Q: Which surface of the target, a phage head-tail adapter protein from Companilactobacillus, does this 63-residue minibinder cover?

Target: MRTNDIIYLLHTGYTEDDLMNQIPFTERRKVYANKLALGANEFSAAGQNGLKPAKAFKIHAFEYSNESHIEYKKEKYHIYRIAENGDKTTLYCERSVGDGKD

Starting binder: SLISRELERVYRQLQQIFPPAQLNALRNQFAAQYDAQRAQQGQDDPDEDDYYRFFYRRLRQLL

Co-folded model of the target and the binder:
Amino acid sequence: MRTNDIIYLLHTGYTEDDLMNQIPFTERRKVYANKLALGANEFSAAGQNGLKPAKAFKIHAFEYSNESHIEYKKEKYHIYRIAENGDKTTLYCERSVGDGKD
Amino acid sequence: SLISRELERVYRQLQQIFPPAQLNALRNQFAAQYDAQRAQQGQDDPDEDDYYRFFYRRLRQLL
């Protein structure tokens, strides 16, 4: 199955303005991914948490650096679980629909 | 895949040389360079194999 999708791993940080206030910023890094079909168990777990339907993305393991969110097709997703298998890592993601906390 | 194993091998060697933050910044730099190259060639479609071959060559140059 060909799955040449692109996701962006999101890293949120803070910088200071002239008044020493913390100003949030988000950086993103492009990553190629294989979008995977979710199994019934994973689909049920996402629903039980009151979250939007989940998506799973398999990426090269070296790409993942403990990010908590991704962007896929201009939508923000939260990574709620990872699975490592050799040189690949699978990111289990759910739509981020909260109040803007990253 | 064969390119995935070579990428992992090279990346592990680089992790012994570069701090994680520096290596992450280089990855972003290489991704931007690839995107600029693709835009110059008028190509928008993702091509994972082409990207990671480019990426592998750039990583190798750091060793």
């Amino acid at each position: 199955m060909r799955t040449n999708d692109i996701i962006y791993l999101l890293h949120t940080g803070y910088t200071e303005d002239d008044l020493m206030n913390q100003i949030p910023f988000t950086e993103r890094r492009k990553v190629y991914a294989n979008k995977l079909a979710l199994g019934a168990n994973e689909f049920s777990a996402a629903g039980q948490n009151g979250l939007k339907p989940a998506k799973a993305f398999k990426i090269h393991a070296f790409e993942y650096s403990n990010e908590s969110h991704i962007e896929y097709k201009k939508e923000k997703y939260h990574i709620y679980r990872i699975a490592e298998n050799g040189d690949k890592t699978t990111l289990y993601c759910e739509r981020s629909v909260g109040d803007g906390k990253d | 895949s064969l390119i995935s194993r070579e990428l992992e091998r090279v990346y592990r060697q680089l992790q012994q040389i570069f701090p994680p933050a520096q290596l992450n910044a280089l990855r972003n730099q290489f991704a931007a360079q690839y995107d600029a190259q693709r835009a110059q060639q008028g190509q928008d479609d993702p091509d994972e194999d082409d990207y990671y071959r480019f990426f592998y060559r750039r990583l190798r140059q750091l060793l």

A: Its three helices cover a strand carrying target R29, K30 and Y32, the stretch from target H60 through helical F62 and E63 to S65, and a loop holding target D87. Every structure and binding outcome here is computed, and none is measured.

Q: The first design makes E8→L and P20→V. Binder E8 grazes target A61, F62 and D87, while P20 has no steady contact. Is binding expected to rise or fall?

A: It is predicted to rise sharply. L8 packs against all three, plausibly because leucine suits an aromatic neighbor and removes an acid near target D87. V20 makes no steady contact, though neither substitution is tested alone. Both carry forward into the parent, the best design so far.

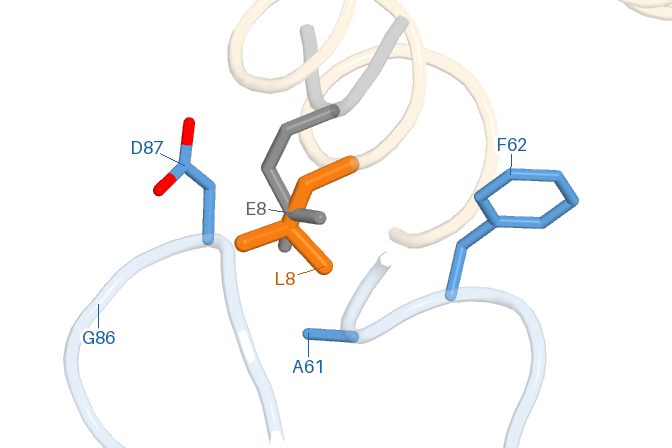
E8→L beside target A61, F62 and D87, with the old side chain gray, the new one orange and target residues blue. The close-ups each come from a single predicted structure, whose polar contacts are dashed; a bond that most other predictions lack is treated as absent in the text.

Q: Next are R5→A, L7→K, D47→E and F55→T. Binder R5 holds target D87, L7 and F55 pack on target F62, and D47 brushes target Y32. Which ranks higher, variant or parent?

A: The parent is predicted to bind far more strongly. The variant has no reliable placement, perhaps because polar side chains replace two hydrophobic partners of target F62.

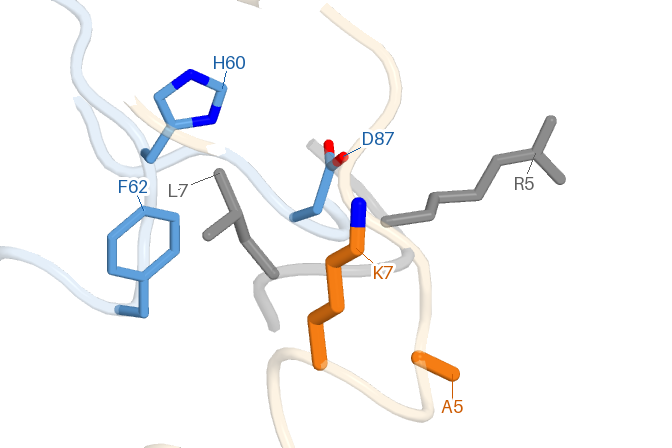
L7→K and R5→A with target H60, F62 and D87.

Q: With A21→S and A31→M, at binder positions lacking steady contacts, would the complex be more or less stable?

A: Much less stable, as modelled. M31 reaches target K30, S21 finds no lasting partner, and binder Y52 loses its hydrogen bond to the target Y32 backbone. These small shifts hardly explain the drop.

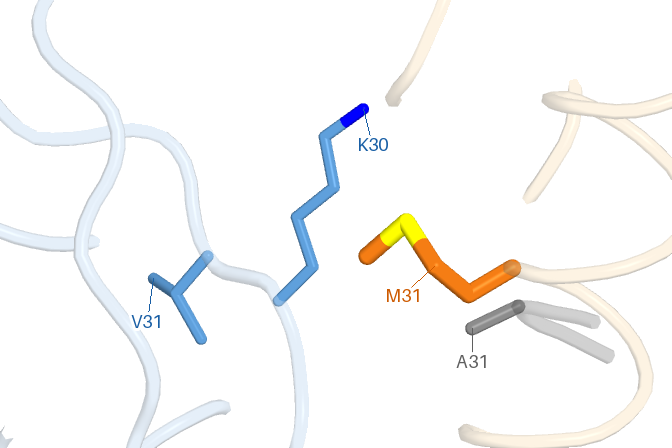
A31→M with target K30 and V31.

Q: Are L7→A, P46→D, E48→D and F55→H expected to hold the target more firmly? Binder L7 and F55 rest on target F62, and P46 and E48 on target Y32.

A: No, far less firmly in the prediction. The pose shifts, with D46 forming a salt bridge to target R2 and D48 one to target K88, while binder S4 loses its bond to target H60. A7 and H55 still meet target F62, but offer less hydrophobic surface, which may outweigh the new ion pairs.

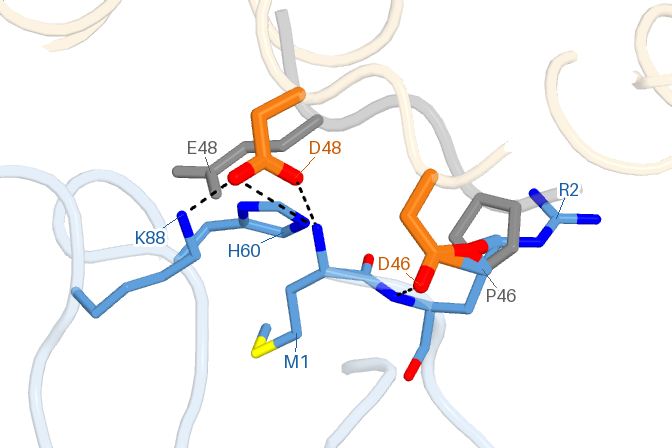
E48→D and P46→D with target M1, R2, H60 and K88, the old binder laid onto the new pose.

Q: Take S4→N, Y11→E, D35→W and Y52→P. Binder S4 hydrogen-bonds to target H60 and D87, Y11 packs on target F62, D35 pairs with target K30, and Y52 spans target Y32, H60, F62 and E63. Does predicted binding go up or down?

A: Far down, most likely, and no convincing pose emerges. Proline could disrupt the third helix while removing a well-connected ring, though any of the four may contribute.

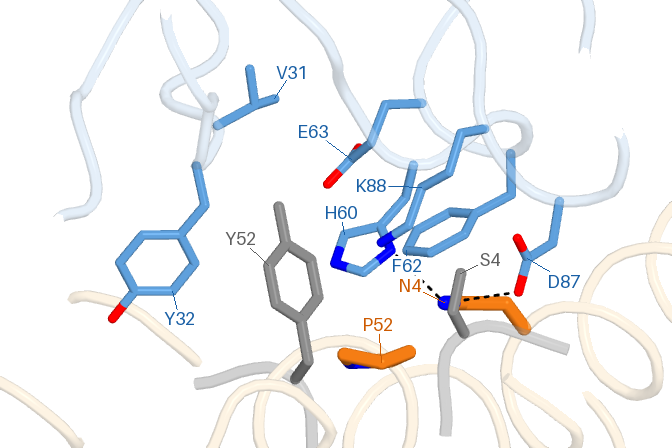
Y52→P and S4→N with target Y32, H60, F62, E63 and D87.

Q: How do E48→R and Y52→D rank against the parent? Binder E48 lies on target Y32, and Y52 has those same broad contacts.

A: The parent appears far stronger in the predictions, and the variant cannot be placed with confidence. Aspartate probably cannot replace the ring's packing, and would bring negative charge near target E63.

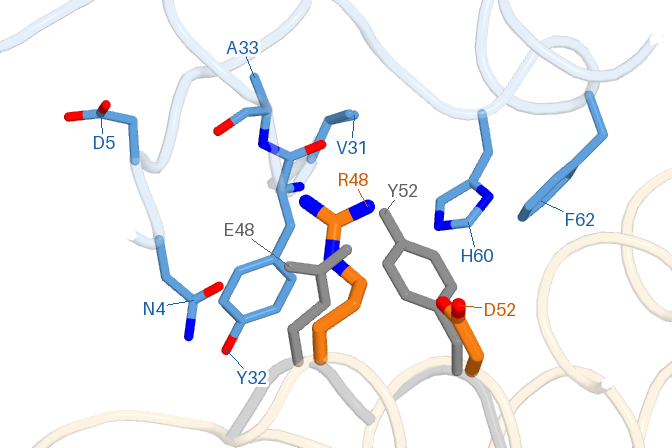
E48→R and Y52→D with target Y32, H60 and F62, the variant laid onto the earlier pose.

Q: What do R27→V and N28→D do to stability? Binder R27 lies against the like-charged target R29 and bonds to target E63 and S65, while N28 hydrogen-bonds to target E27.

A: The modelled complex is less stable. V27 keeps the packing on target R29, and D28 forms a salt bridge with it. Apparently that does not repay the loss of arginine's long polar reach.

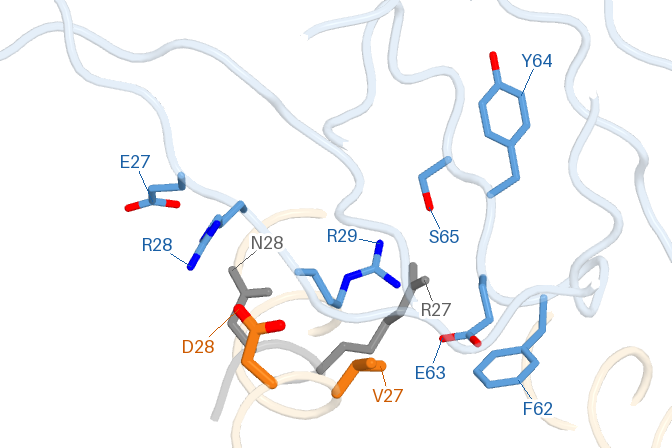
R27→V and N28→D with target E27, R29, E63 and S65.

Q: Binder S4 and R5 both grip target D87, and S4 also bonds to target H60. Is the modelled hold firmer with S4→R and R5→F?

A: No, it is expected to be far weaker, with no dependable pose. Arginine may be too bulky where serine makes short hydrogen bonds, and phenylalanine offers an acid little.

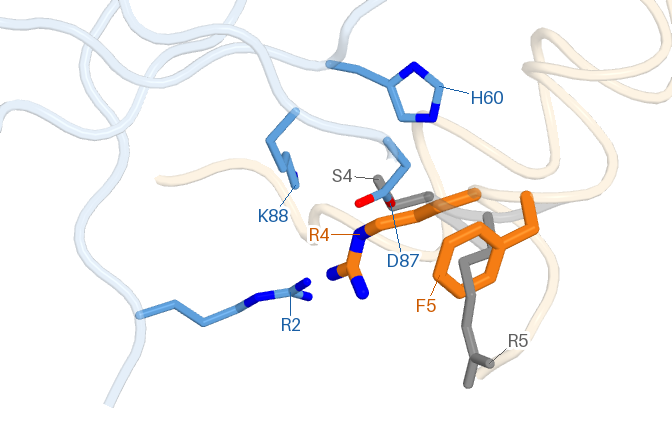
S4→R and R5→F with target R2, H60, D87 and K88.

Q: Consider A31→M, D45→P, E48→D and F55→M. Binder A31 and D45 lack steady contacts, E48 packs on target Y32, and F55 on target F62. Would binding be expected to rise or fall?

A: Rise, most likely, so all four join the parent. In a shifted pose, M31 packs on target K30 and Y32, P45 on target R2 and N4, and M55 on target F62. D48 bonds backbone to backbone with target M1 and pairs with target K88. Binder R12 gains bonds to the target F62 and Y64 backbones, and Q15 to target S65, although S4 and R5 lose some. The wider footprint may explain the gain, but no single substitution earns the credit.

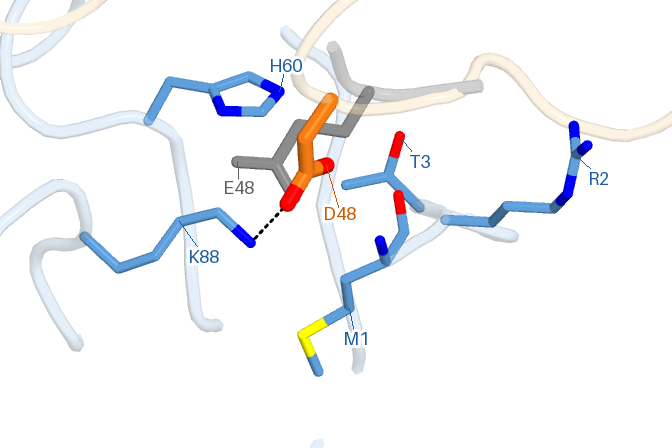
E48→D with target M1, R2, H60 and K88, the old binder laid onto the new pose.

Q: Which is predicted to be stronger, this new parent or a design with L7→A and P46→D? Binder L7 packs on target F62, while P46 packs on target Y32 and shares a backbone bond with target T3.

A: The parent, by a wide predicted margin. The variant finds no trustworthy pose. Alanine may leave a gap beside target F62, though the loop change cannot be separated from it here.

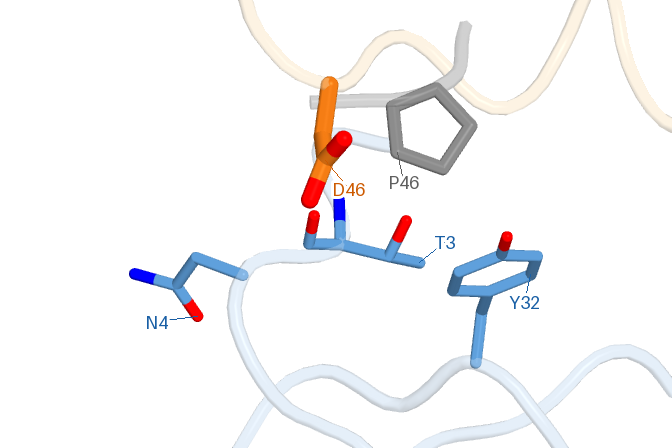
P46→D with target T3, N4 and Y32.

Q: Now L8→I, V20→T, M31→E and Y51→W. Binder L8 touches target F62, V20 target H11, and M31 target K30 and Y32. Y51 packs among target Y32, H60 and F62 and bonds to target E63. More stable or less?

A: Far less, by prediction, and the placement is uncertain. Tryptophan lacks tyrosine's hydroxyl and may crowd this aromatic cluster, while glutamate gives up methionine's hydrophobic packing.

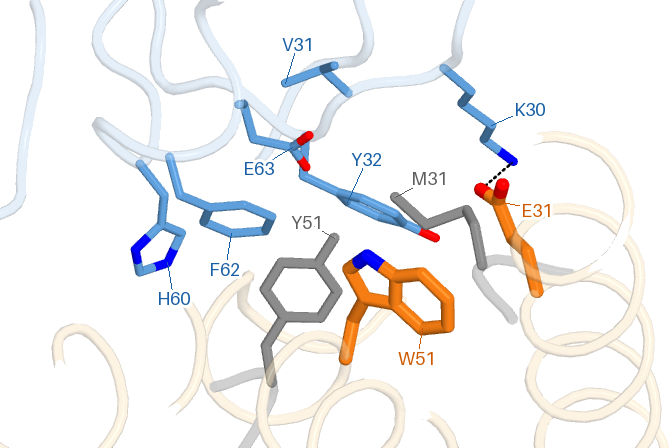
Y51→W and M31→E with target K30, Y32, H60, F62 and E63.

Q: Do L7→A and A21→S tighten the predicted hold? Binder L7 sits on target F62, and A21 skims target E27.

A: No, the computed hold is much looser. S21 hydrogen-bonds to target E27, but A7 scarcely reaches target F62, and binder R12 loses its bond to that residue's backbone. The lost leucine packing is the likelier cause.

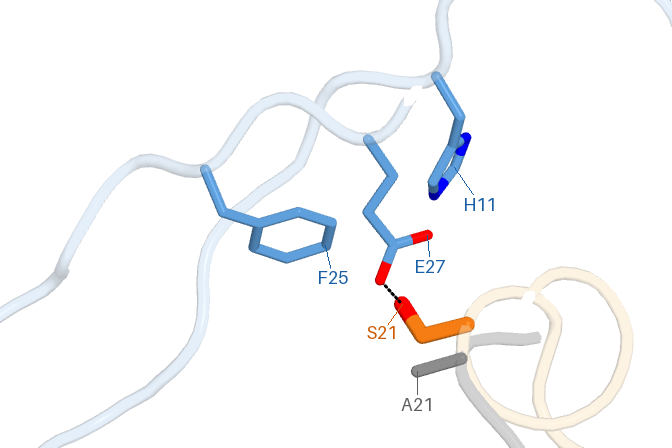
A21→S with target H11, F25 and E27.

Q: What about A21→S with P46→D, where binder A21 skims target E27 and P46 meets target T3 and Y32? Up or down?

A: Neither; predicted binding stays about level, and the parent is kept. Both new residues lack steady contacts, and binder P45 and D48 lose their backbone bonds to the target. This tolerance points toward L7→A in the designs that paired it with either substitution.

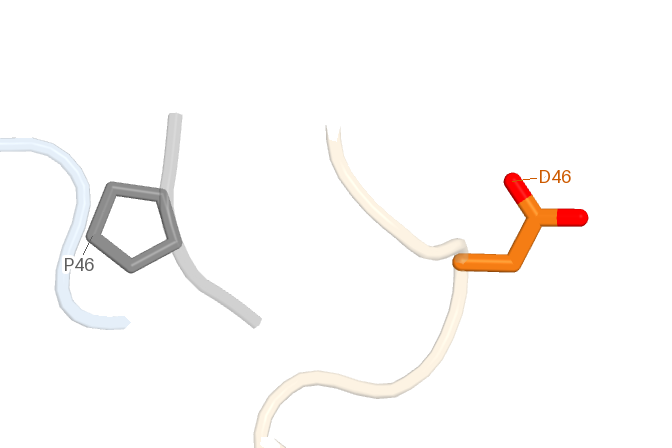
P46→D, with the old binder laid onto the new pose and no target residue near enough to draw.

Q: Rank Y11→V and Y34→F against the parent. Binder Y11 packs on target F62, and Y34 on target Y32.

A: They look equivalent in the predictions, so the parent stays. V11 and F34 keep those partners, suggesting that hydrophobic contact suffices and neither hydroxyl is essential.

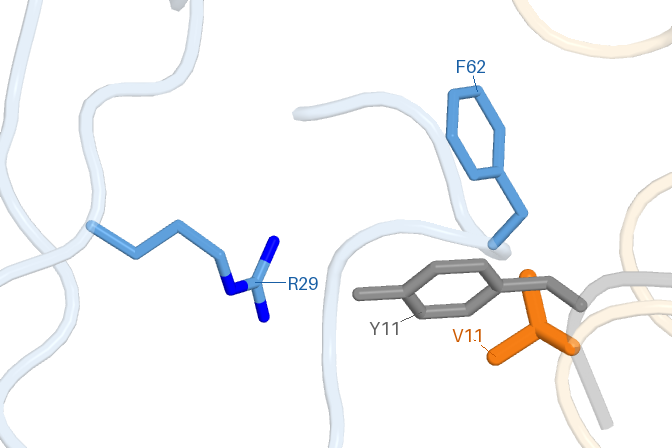
Y11→V with target R29 and F62.

Q: Would I17→L and P46→D change stability? Binder I17 has no steady contact, and P46 meets target T3 and Y32.

A: The modelled complex is much less stable. L17 stays off the target, D46 moves to target R2, and binder P45 and D48 lose their backbone bonds. Those bonds also vanish in the tolerated P46→D design, so the contacts leave this drop unexplained.

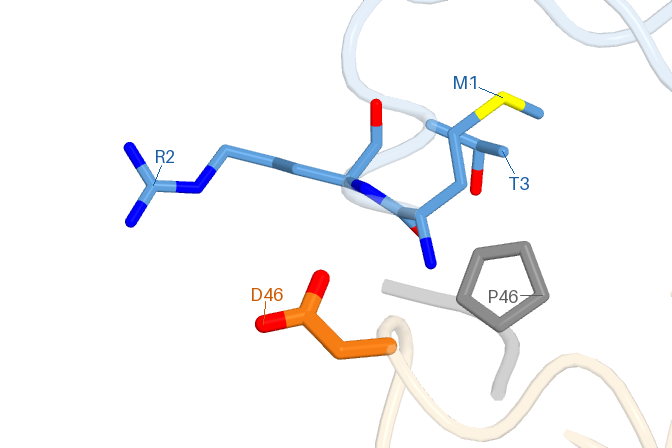
P46→D with target M1, R2 and T3, the old binder laid onto the new pose.

Q: Is the computed hold firmer with L7→I, D35→M, D48→W and Y51→V? Binder L7 touches target F62, D35 and D48 pair with target K30 and K88, and Y51 fills the aromatic cluster.

A: No, far weaker is the expectation, and no credible pose appears. Removing two salt bridges and a central ring together probably costs too much.

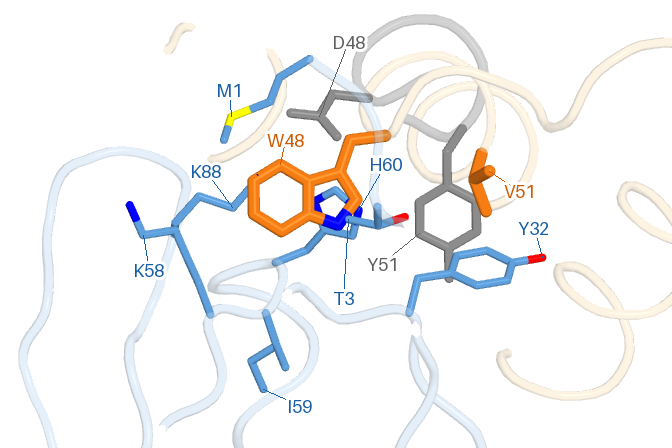
D48→W and Y51→V with target M1, Y32, H60 and K88, the variant laid onto the earlier pose.

Q: Binder L7 and Y34 pack on target F62 and Y32, respectively. Are L7→S and Y34→L predicted to raise or lower binding?

A: They are expected to lower it greatly, leaving the pose unresolved. Small, polar serine seems a poor partner for target F62, and losing the ring at binder position 34 may add to that.

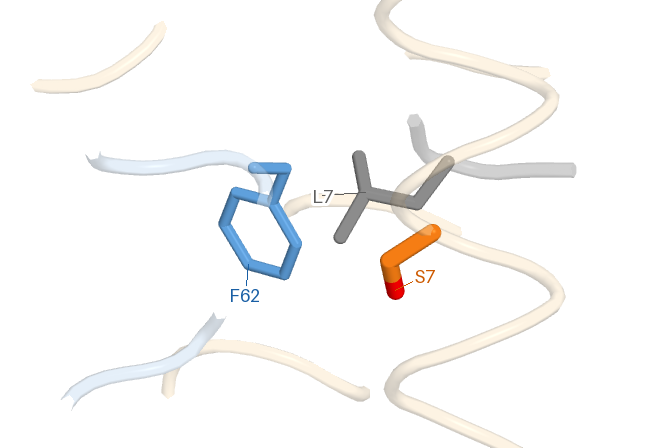
L7→S with target F62.

Q: How do S4→Y and D48→K compare with the parent? Binder S4 bonds to target D87, while D48 engages target M1, H60 and K88.

A: The parent is predicted to be far stronger. The pose shifts: Y4 packs on target H60, D87 and K88, while K48 moves to target N4, Y32 and N34. Binder R12 and Q15 lose their hydrogen bonds. Reversing the charge that faced target K88 plausibly displaces the binder, as may the bulky tyrosine.

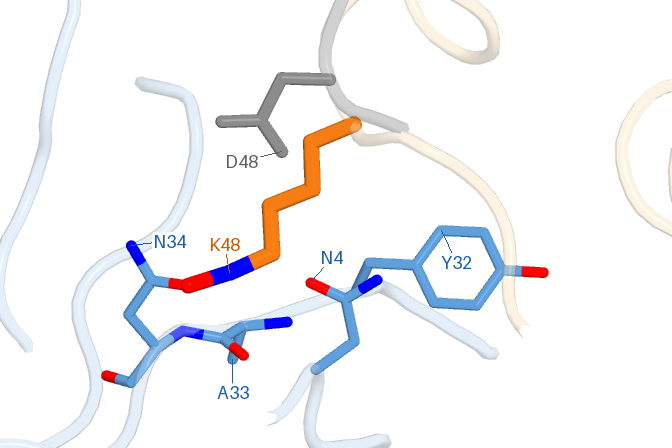
D48→K with target N4, Y32 and N34, the old binder laid onto the new pose.

Q: With L7→A and L26→K, is the complex more or less stable? Binder L7 packs on target F62, and L26 has no steady contact.

A: Much less stable, as computed. Neither new residue holds the target, and binder R12 and R27 lose bonds to its backbone. Shortening leucine again looks costly, though lysine might also disturb the binder's fold.

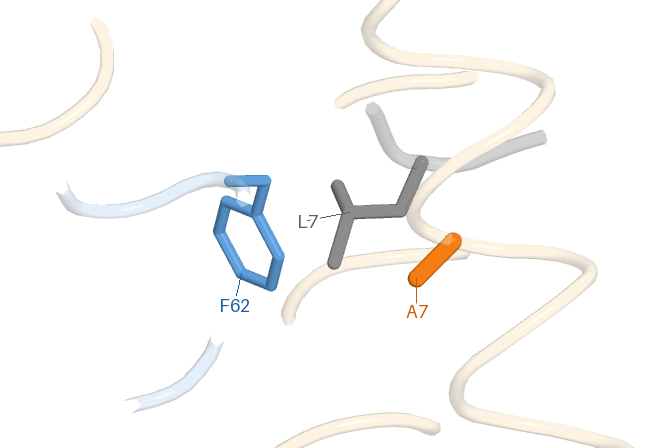
L7→A with target F62.

Q: Which design is best overall?

A: The one carrying E8→L, P20→V, A31→M, D45→P, E48→D and F55→M. It has a confidently modelled interface and is predicted to bind far better than the start.

Final binder: SLISRELLRVYRQLQQIFPVAQLNALRNQFMAQYDAQRAQQGQDPPDDDDYYRFMYRRLRQLL

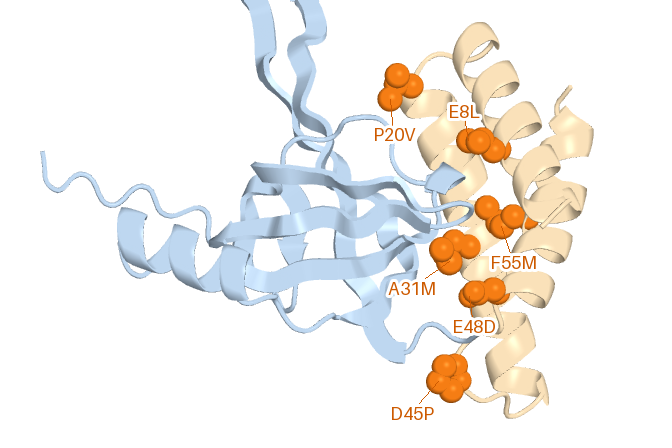
The whole final complex, with the target pale blue, the binder pale orange and side chains that differ from the start as orange spheres.

Q: What does this target want from a binder?

A: The predictions favor hydrophobic side chains around target F62, from binder L7, L8, position 11 and M55, with tyrosines at 51 and 52 against target H60. Target Y32 suits M31 and a ring at binder position 34. Around these, they favor a small hydrogen-bonding residue at binder position 4 for target D87, arginines at 12 and 27 for the target backbone and E63, and acids at 35 and 48 for target K30 and K88.

They disfavor bulk at binder position 4, positive charge at 48, and replacing Y51 or Y52. Every design that replaces L7 also fares far worse. Because substitutions always come in groups, these preferences remain inferences, but the predictions consistently disfavor trading away packing on target F62 for a new polar contact.